Q: What surface does the binder cover on its target, a universal stress protein from Halobaculum halophilum?

Target sequence: MNGTTDTPLILTPIRYPLTAESTRTLEHASHVSEEHDDGQLLVLHVDLVQYDKHSTAQDIQRAIAPIVGDQPVNVIIRRGFLVEEVIREEAEQRGAEIIVIGKNRMAKWRRYINRLLGNHPDIASYLREHTDATIETTG

Starting minibinder: DEEEFEEFAFEVLNSLRGKSKEEKERIFEAILEVFAEFLEEQKEEFREMLKSGKFSEEGKEEFLEEFREDLEDMLRLAKILFKEIEKQQ

Here is the predicted structure of the unmutated complex.
Amino acid sequence: MNGTTDTPLILTPIRYPLTAESTRTLEHASHVSEEHDDGQLLVLHVDLVQYDKHSTAQDIQRAIAPIVGDQPVNVIIRRGFLVEEVIREEAEQRGAEIIVIGKNRMAKWRRYINRLLGNHPDIASYLREHTDATIETTG
Amino acid sequence: DEEEFEEFAFEVLNSLRGKSKEEKERIFEAILEVFAEFLEEQKEEFREMLKSGKFSEEGKEEFLEEFREDLEDMLRLAKILFKEIEKQQ
Repeated sequence: MNGTTDTPLILTPIRYPLTAESTRTLEHASHVSEEHDDGQLLVLHVDLVQYDKHSTAQDIQRAIAPIVGDQPVNVIIRRGFLVEEVIREEAEQRGAEIIVIGKNRMAKWRRYINRLLGNHPDIASYLREHTDATIETTG
Repeated sequence: DEEEFEEFAFEVLNSLRGKSKEEKERIFEAILEVFAEFLEEQKEEFREMLKSGKFSEEGKEEFLEEFREDLEDMLRLAKILFKEIEKQQ
């Protein structure tokens, strides 16, 4: 490496195809990276195994280029059953210090059912409990 | 969002792992009560929209579309839960 020890790894999970929320999340993550000078921006997309969908990193890089500009960005795709657990595992393996995620849009009744069952009501709450990373949300 | 629903449904099913049939049935009944409460809240919200005169044509369309999507997801979840209880291992 080039010897910087305070360069944070910034992990930003996004949905693909991009939505308005994905765009806002990327814009925020890009801003956070710029605030840390040589911050490393890692864009994660999770393909859920219950869907028969196979995204490619090249397609995602092409889609995000207008949003992140000339900033160097690594794109990775992972497969899993639970988005929040895939994000946690990747953050731990990579040593992410900051995770930028979009605002939770889960319907109230789904969140209530999660609470009834002892599940986490949203991804941000899960990540705050299960990672040491700083969790940034949009909005 | 289809991916958010599928992940939610998977977490619900995972929470039922290892529970007895009677426990699963009780949980399903509790979930049906959550559905009923949601419907009561939607009735009140819709009544307020009609009374206030505050909604536009776009606002009315958005409300109805989101309501339809929630009802469809509730039916999907109920179907999944029913199949899970019938499978009782």

A: A patch made mostly of helices and loops, though the starting design has no reliable pose there. All structures and binding effects here are computed, not measured.

Q: The first trial changes binder E to Y at position 41 and D to I at position 73. Is predicted binding better, worse or the same?

A: About the same. A pose does emerge: Y41 lies against target K108 and hydrogen-bonds to Y112, while I73 meets target R105, M106 and W109. The starting design remains the baseline.

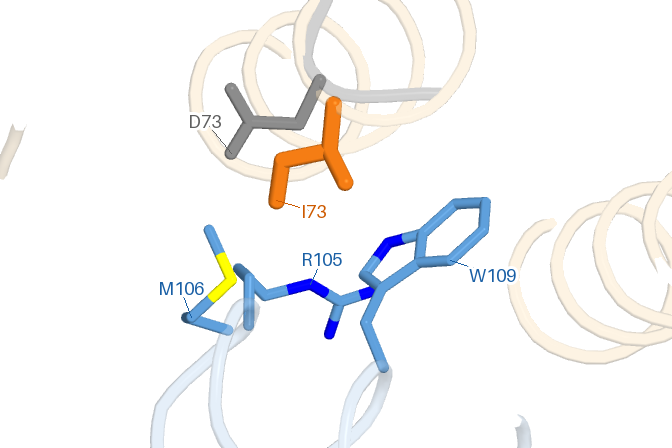
D to I at position 73 near target R105, M106 and W109, with the old binder overlaid on the new pose; old side chains are gray, new ones orange and target residues blue. Each close-up shows one of several predicted models, with close polar atoms joined by dashes; only those that persist from model to model count as bonds in the text.

Q: Does L to Y at position 77 impair binding?

A: Yes, predicted binding is impaired. This third-helix substitution adds bulk and a hydroxyl, but neither version docks convincingly, so contacts offer no explanation.

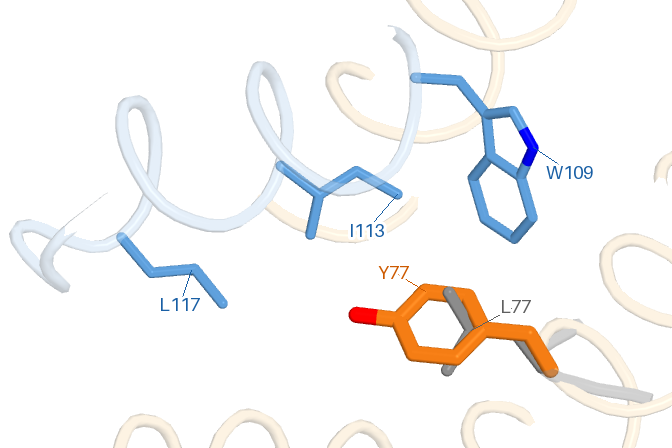
L to Y at position 77 near target W109, I113 and L117, with the old binder overlaid on the new pose.

Q: If S to W at position 15 were made, would binding suffer?

A: Yes, it is expected to suffer. A small polar side chain in the first helix becomes a large aromatic one. Crowding is possible, but there is no dependable pose to show it.

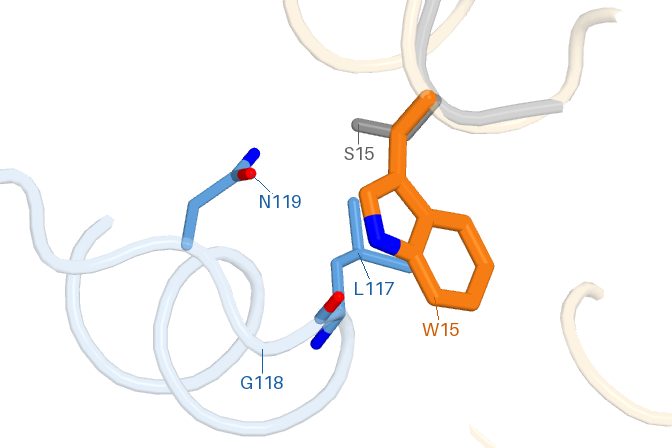
S to W at position 15 near target L117, G118 and N119, with the old binder overlaid on the new pose.

Q: Would F to L at position 38 be an upgrade?

A: No, a predicted downgrade. The second helix loses an aromatic ring, and with the pose still uncertain, the cause is unclear.

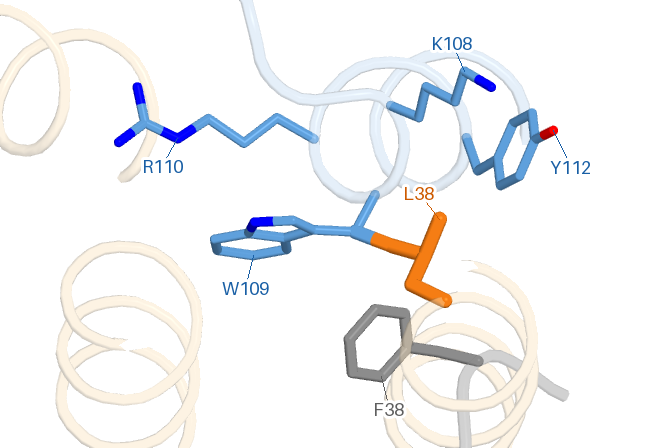
F to L at position 38 near target K108, W109, R110 and Y112.

Q: Is F to W at position 8, with M to W at position 74, bad news for binding?

A: No, the prediction is roughly neutral. In the resulting pose, binder W8 rests on target M106, W109, R110 and I113 and hydrogen-bonds to N114; binder W74 also touches target W109. The large rings find room without a clear gain, so the starting design stays.

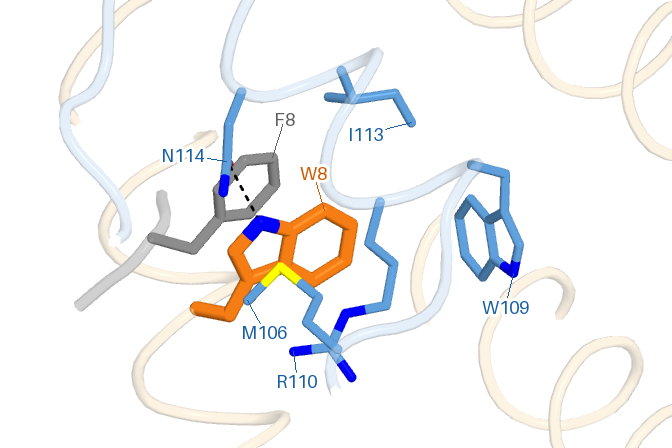
F to W at position 8 near target M106, W109, R110, I113 and N114.

Q: Is E to N at position 7 better, worse or the same?

A: Far better, by prediction. The binder now has a defined pose, with N7 in its first helix nestled against target L82 and V83, hydrogen-bonding to the V83 backbone and to E84. Glutamate would probably repel target E84, whereas the shorter, neutral amide can both donate and accept hydrogen bonds. This becomes the baseline.

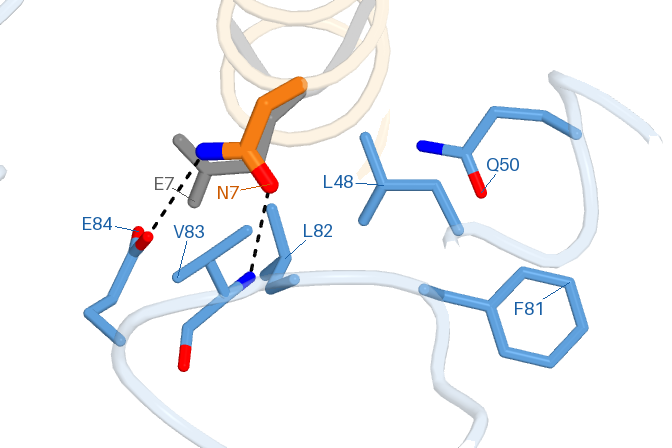
E to N at position 7 near target L48, Q50 and F81 through E84.

Q: Does F to L at position 10, with E to Y at position 11, impair binding?

A: Yes, severely in the prediction. In the baseline, binder F10 sits on target F81 and L82, and binder E11 touches target L82 and N119, close to the like charge of E84. The variant has no reliable pose. Losing the ring at 10 or adding bulk at 11 could be responsible.

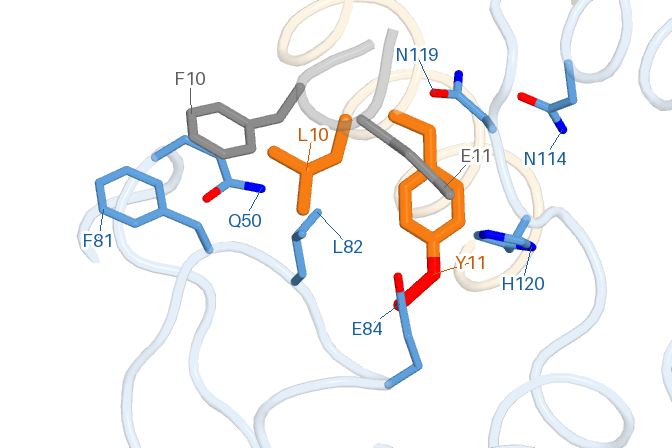
F to L at position 10 and E to Y at position 11 near target F81, L82, E84 and N119.

Q: With S to G at position 15, would binding suffer?

A: Yes, predicted binding falls sharply. Binder S15 touches target L117 and hydrogen-bonds to N119; with glycine, the pose becomes uncertain. Glycine lacks the hydroxyl and tends to loosen helices. Since tryptophan also fares worse in the starting design, this spot seems to suit a small polar side chain.

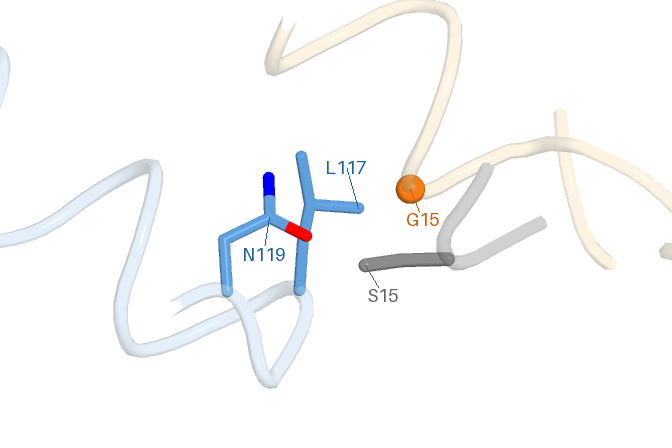
S to G at position 15 near target L117 and N119.

Q: Suppose the binder takes E to Y at position 4 and F to E at position 8. Is that an upgrade?

A: No, a large predicted downgrade. Binder E4 lies against target R15, and binder F8 covers target W109, R110, I113 and N114. The variant no longer docks convincingly. A charge on that partly hydrophobic patch is plausibly costly, though removing the acid beside target R15 may matter too.

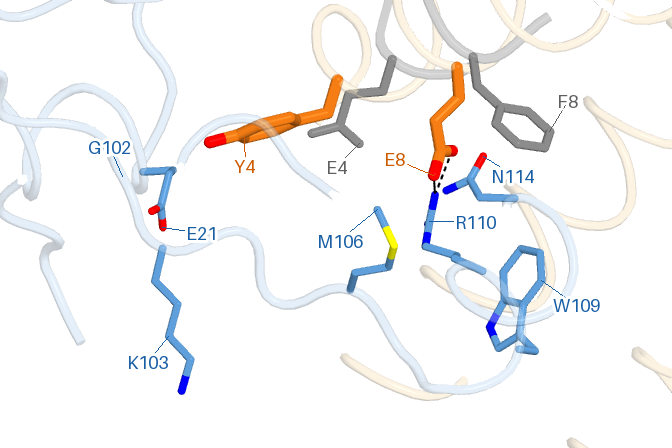
E to Y at position 4 and F to E at position 8, with target residues including M106, W109, R110 and N114.

Q: Is E to Y at position 4 bad news when paired with F to D at position 10?

A: Yes, modelled binding suffers. Binder Y4 only grazes target R15, R110 and I123. Binder D10 hydrogen-bonds to target Q50 but gives up the ring's contacts with F81 and L82. Binder E3 also loses its salt bridge to target K53, while binder N7 and E11 stop resting on target V83 and N119, respectively. The new bond seems poor compensation, though neither substitution is isolated.

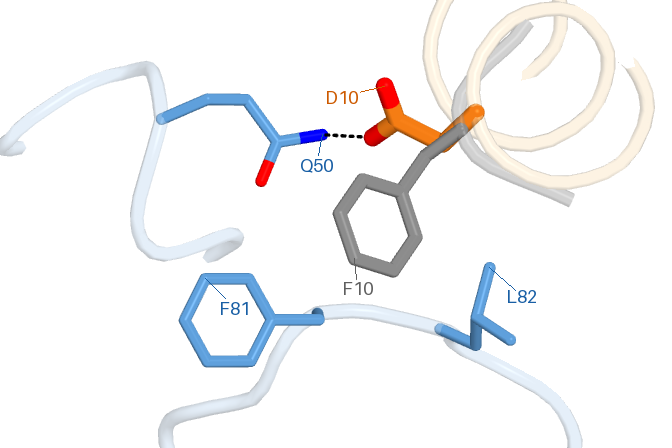
F to D at position 10 near target Q50, F81 and L82.

Q: Is F to L at position 8, with V to S at position 34, better, worse or the same?

A: Far worse, as computed, and the pose is no longer dependable. Binder F8 and V34 both lean on target W109 and I113 in the baseline, with V34 also reaching target Y112. Shrinking one and making the other polar probably weakens the hydrophobic grip on that helix.

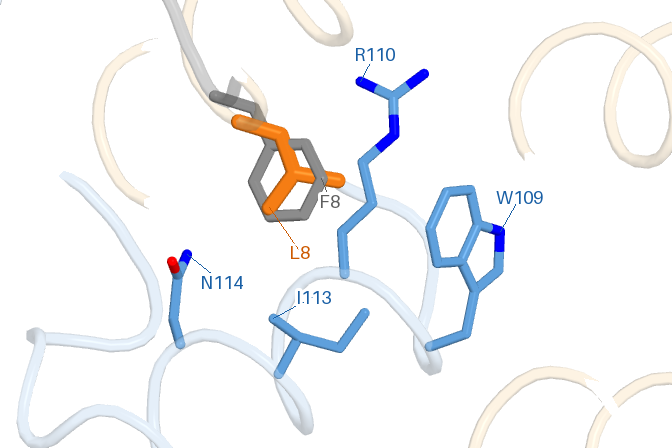
F to L at position 8 near target W109, R110, I113 and N114, with the variant overlaid on the earlier pose.

Q: Does F to Y at position 10, with E to K at position 11, impair binding?

A: No, it greatly improves predicted binding. Binder Y10 keeps a ring on target F81 and L82. Binder K11 still touches target L82 and N119, and forms a salt bridge with E84 where like charges once stood close. Binder I27 also gains contact with target L117. Charge reversal is the likeliest explanation, but the substitutions come together. Both join N7 in the new baseline.

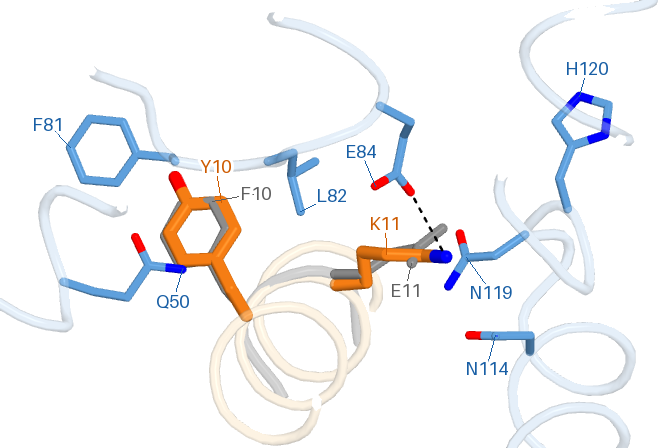
F to Y at position 10 and E to K at position 11 near target F81, L82, E84 and N119.

Q: If E to D at position 4 and E to L at position 6 were made, would binding suffer?

A: No, it is predicted to improve. Binder D4 keeps the salt bridge that E4 makes with target R15 in this baseline. Binder E6 touches target Y51; L6 rests on both Y51 and Q50, with a backbone hydrogen bond to Q50. Binder K11 also settles against target E84, and binder D70 against target W109. Leucine may suit the tyrosine ring better, though its share is unknown. Both substitutions enter the baseline.

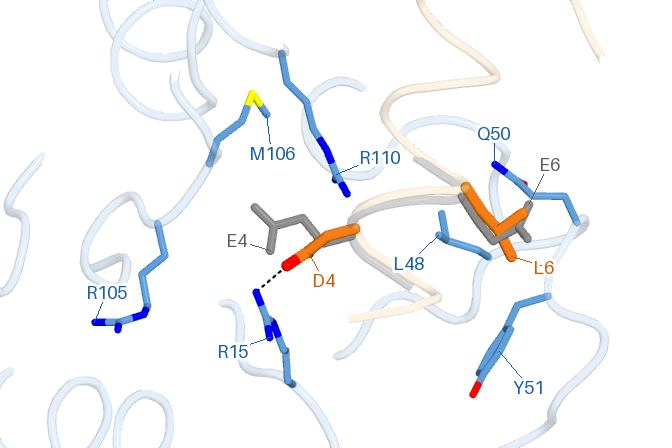
E to D at position 4 and E to L at position 6, with target residues including R15, Q50 and Y51.

Q: Would N to S at position 7, with F to V at position 8, be an upgrade?

A: No, a steep predicted downgrade. Binder S7 only brushes target L48, Q50 and L82, without asparagine's hydrogen bonds to V83 and E84. Binder V8 keeps target W109, R110 and I113 but misses N114. Binder E41 gains target K108 and Y112, while binder E3 shifts from target Y51 to L48 and other first-helix contacts loosen. The shorter side chains probably reach too little of the surface.

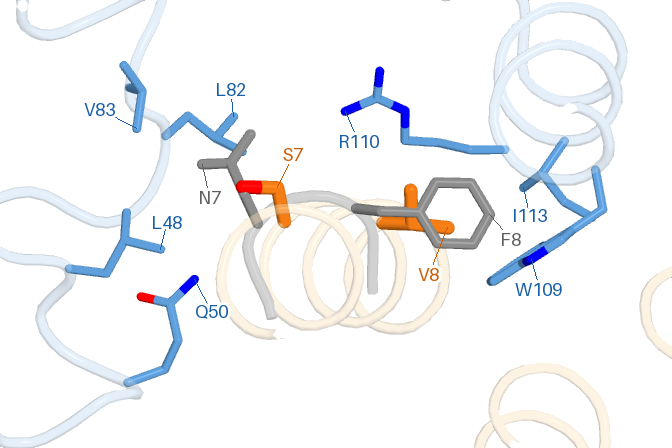
N to S at position 7 and F to V at position 8 near target L82, V83, W109, R110 and I113.

Q: Is N to R at position 14 bad news?

A: No, it is about neutral in the prediction. Binder N14 hardly reaches target L82, whereas R14 forms a salt bridge with target E85. Meanwhile binder K11 loses its contact with target N119 and its hydrogen bond to the H120 backbone. Gain and loss may cancel, and the baseline stands.

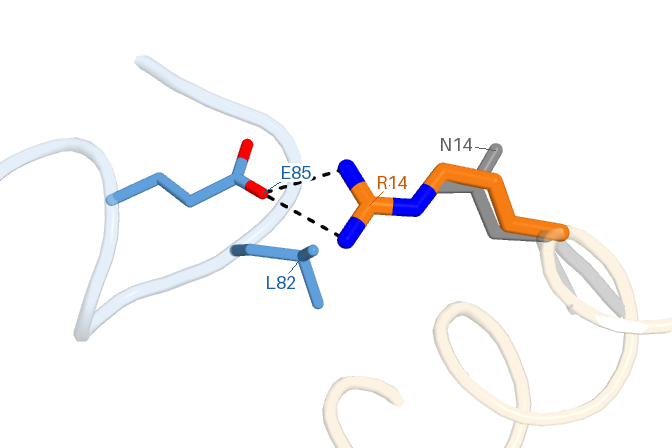
N to R at position 14 near target L82 and E85.

Q: Is F to S at position 38, with E to K at position 61, better, worse or the same?

A: About the same, by prediction. Binder S38 still touches target W109, as F38 does, though binder D70 no longer rests on it. Position 61 makes no lasting target contact either way. The ring at 38 seems dispensable here, which leaves leucine's earlier decline unexplained. The baseline is kept.

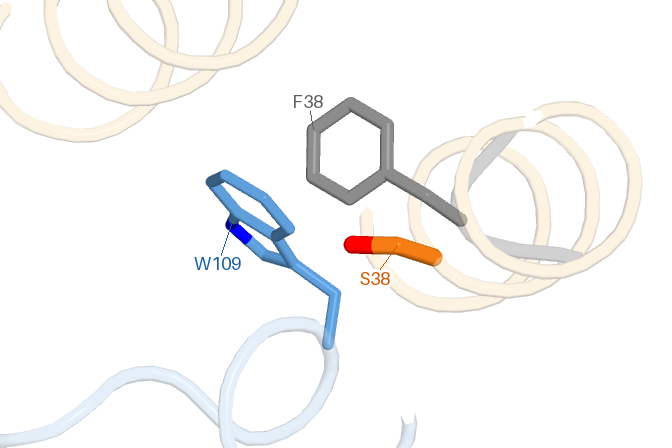
F to S at position 38 near target W109.

Q: Which design is best overall?

A: The one carrying D4, L6, N7, Y10 and K11, all in the first helix. It has a confidently modelled interface and is predicted to bind far better than the start.

Final sequence: DEEDFLNFAYKVLNSLRGKSKEEKERIFEAILEVFAEFLEEQKEEFREMLKSGKFSEEGKEEFLEEFREDLEDMLRLAKILFKEIEKQQ

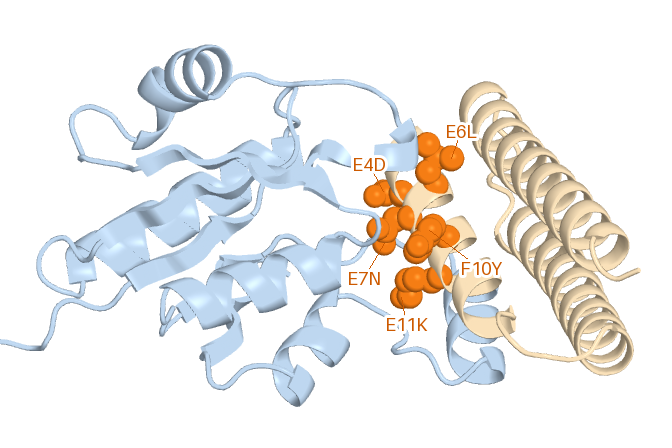
The final complex, with the target pale blue, the binder pale orange and side chains that differ from the start as orange spheres.

Q: What does this target want from a binder?

A: The predictions favor a first helix with an amide at 7 for the target's V83 backbone and E84, and a positive charge at 11 for that same acid. They favor aromatic rings at 8, against target W109 and I113, and at 10, against target F81 and L82. An acid at 4 pairs with target R15, leucine at 6 meets target Q50 and Y51, and serine at 15 bonds to target N119. Hydrophobic binder residues I27, A30, I31, V34, F35 and M74 cover the target helix from W109 to L117.

They disfavor acids facing target E84, and glycine or tryptophan at binder position 15. Non-aromatic residues at 8 or 10 also look risky, although those appear only in paired substitutions. An added contact, even a salt bridge, may bring no predicted gain when existing ones are lost.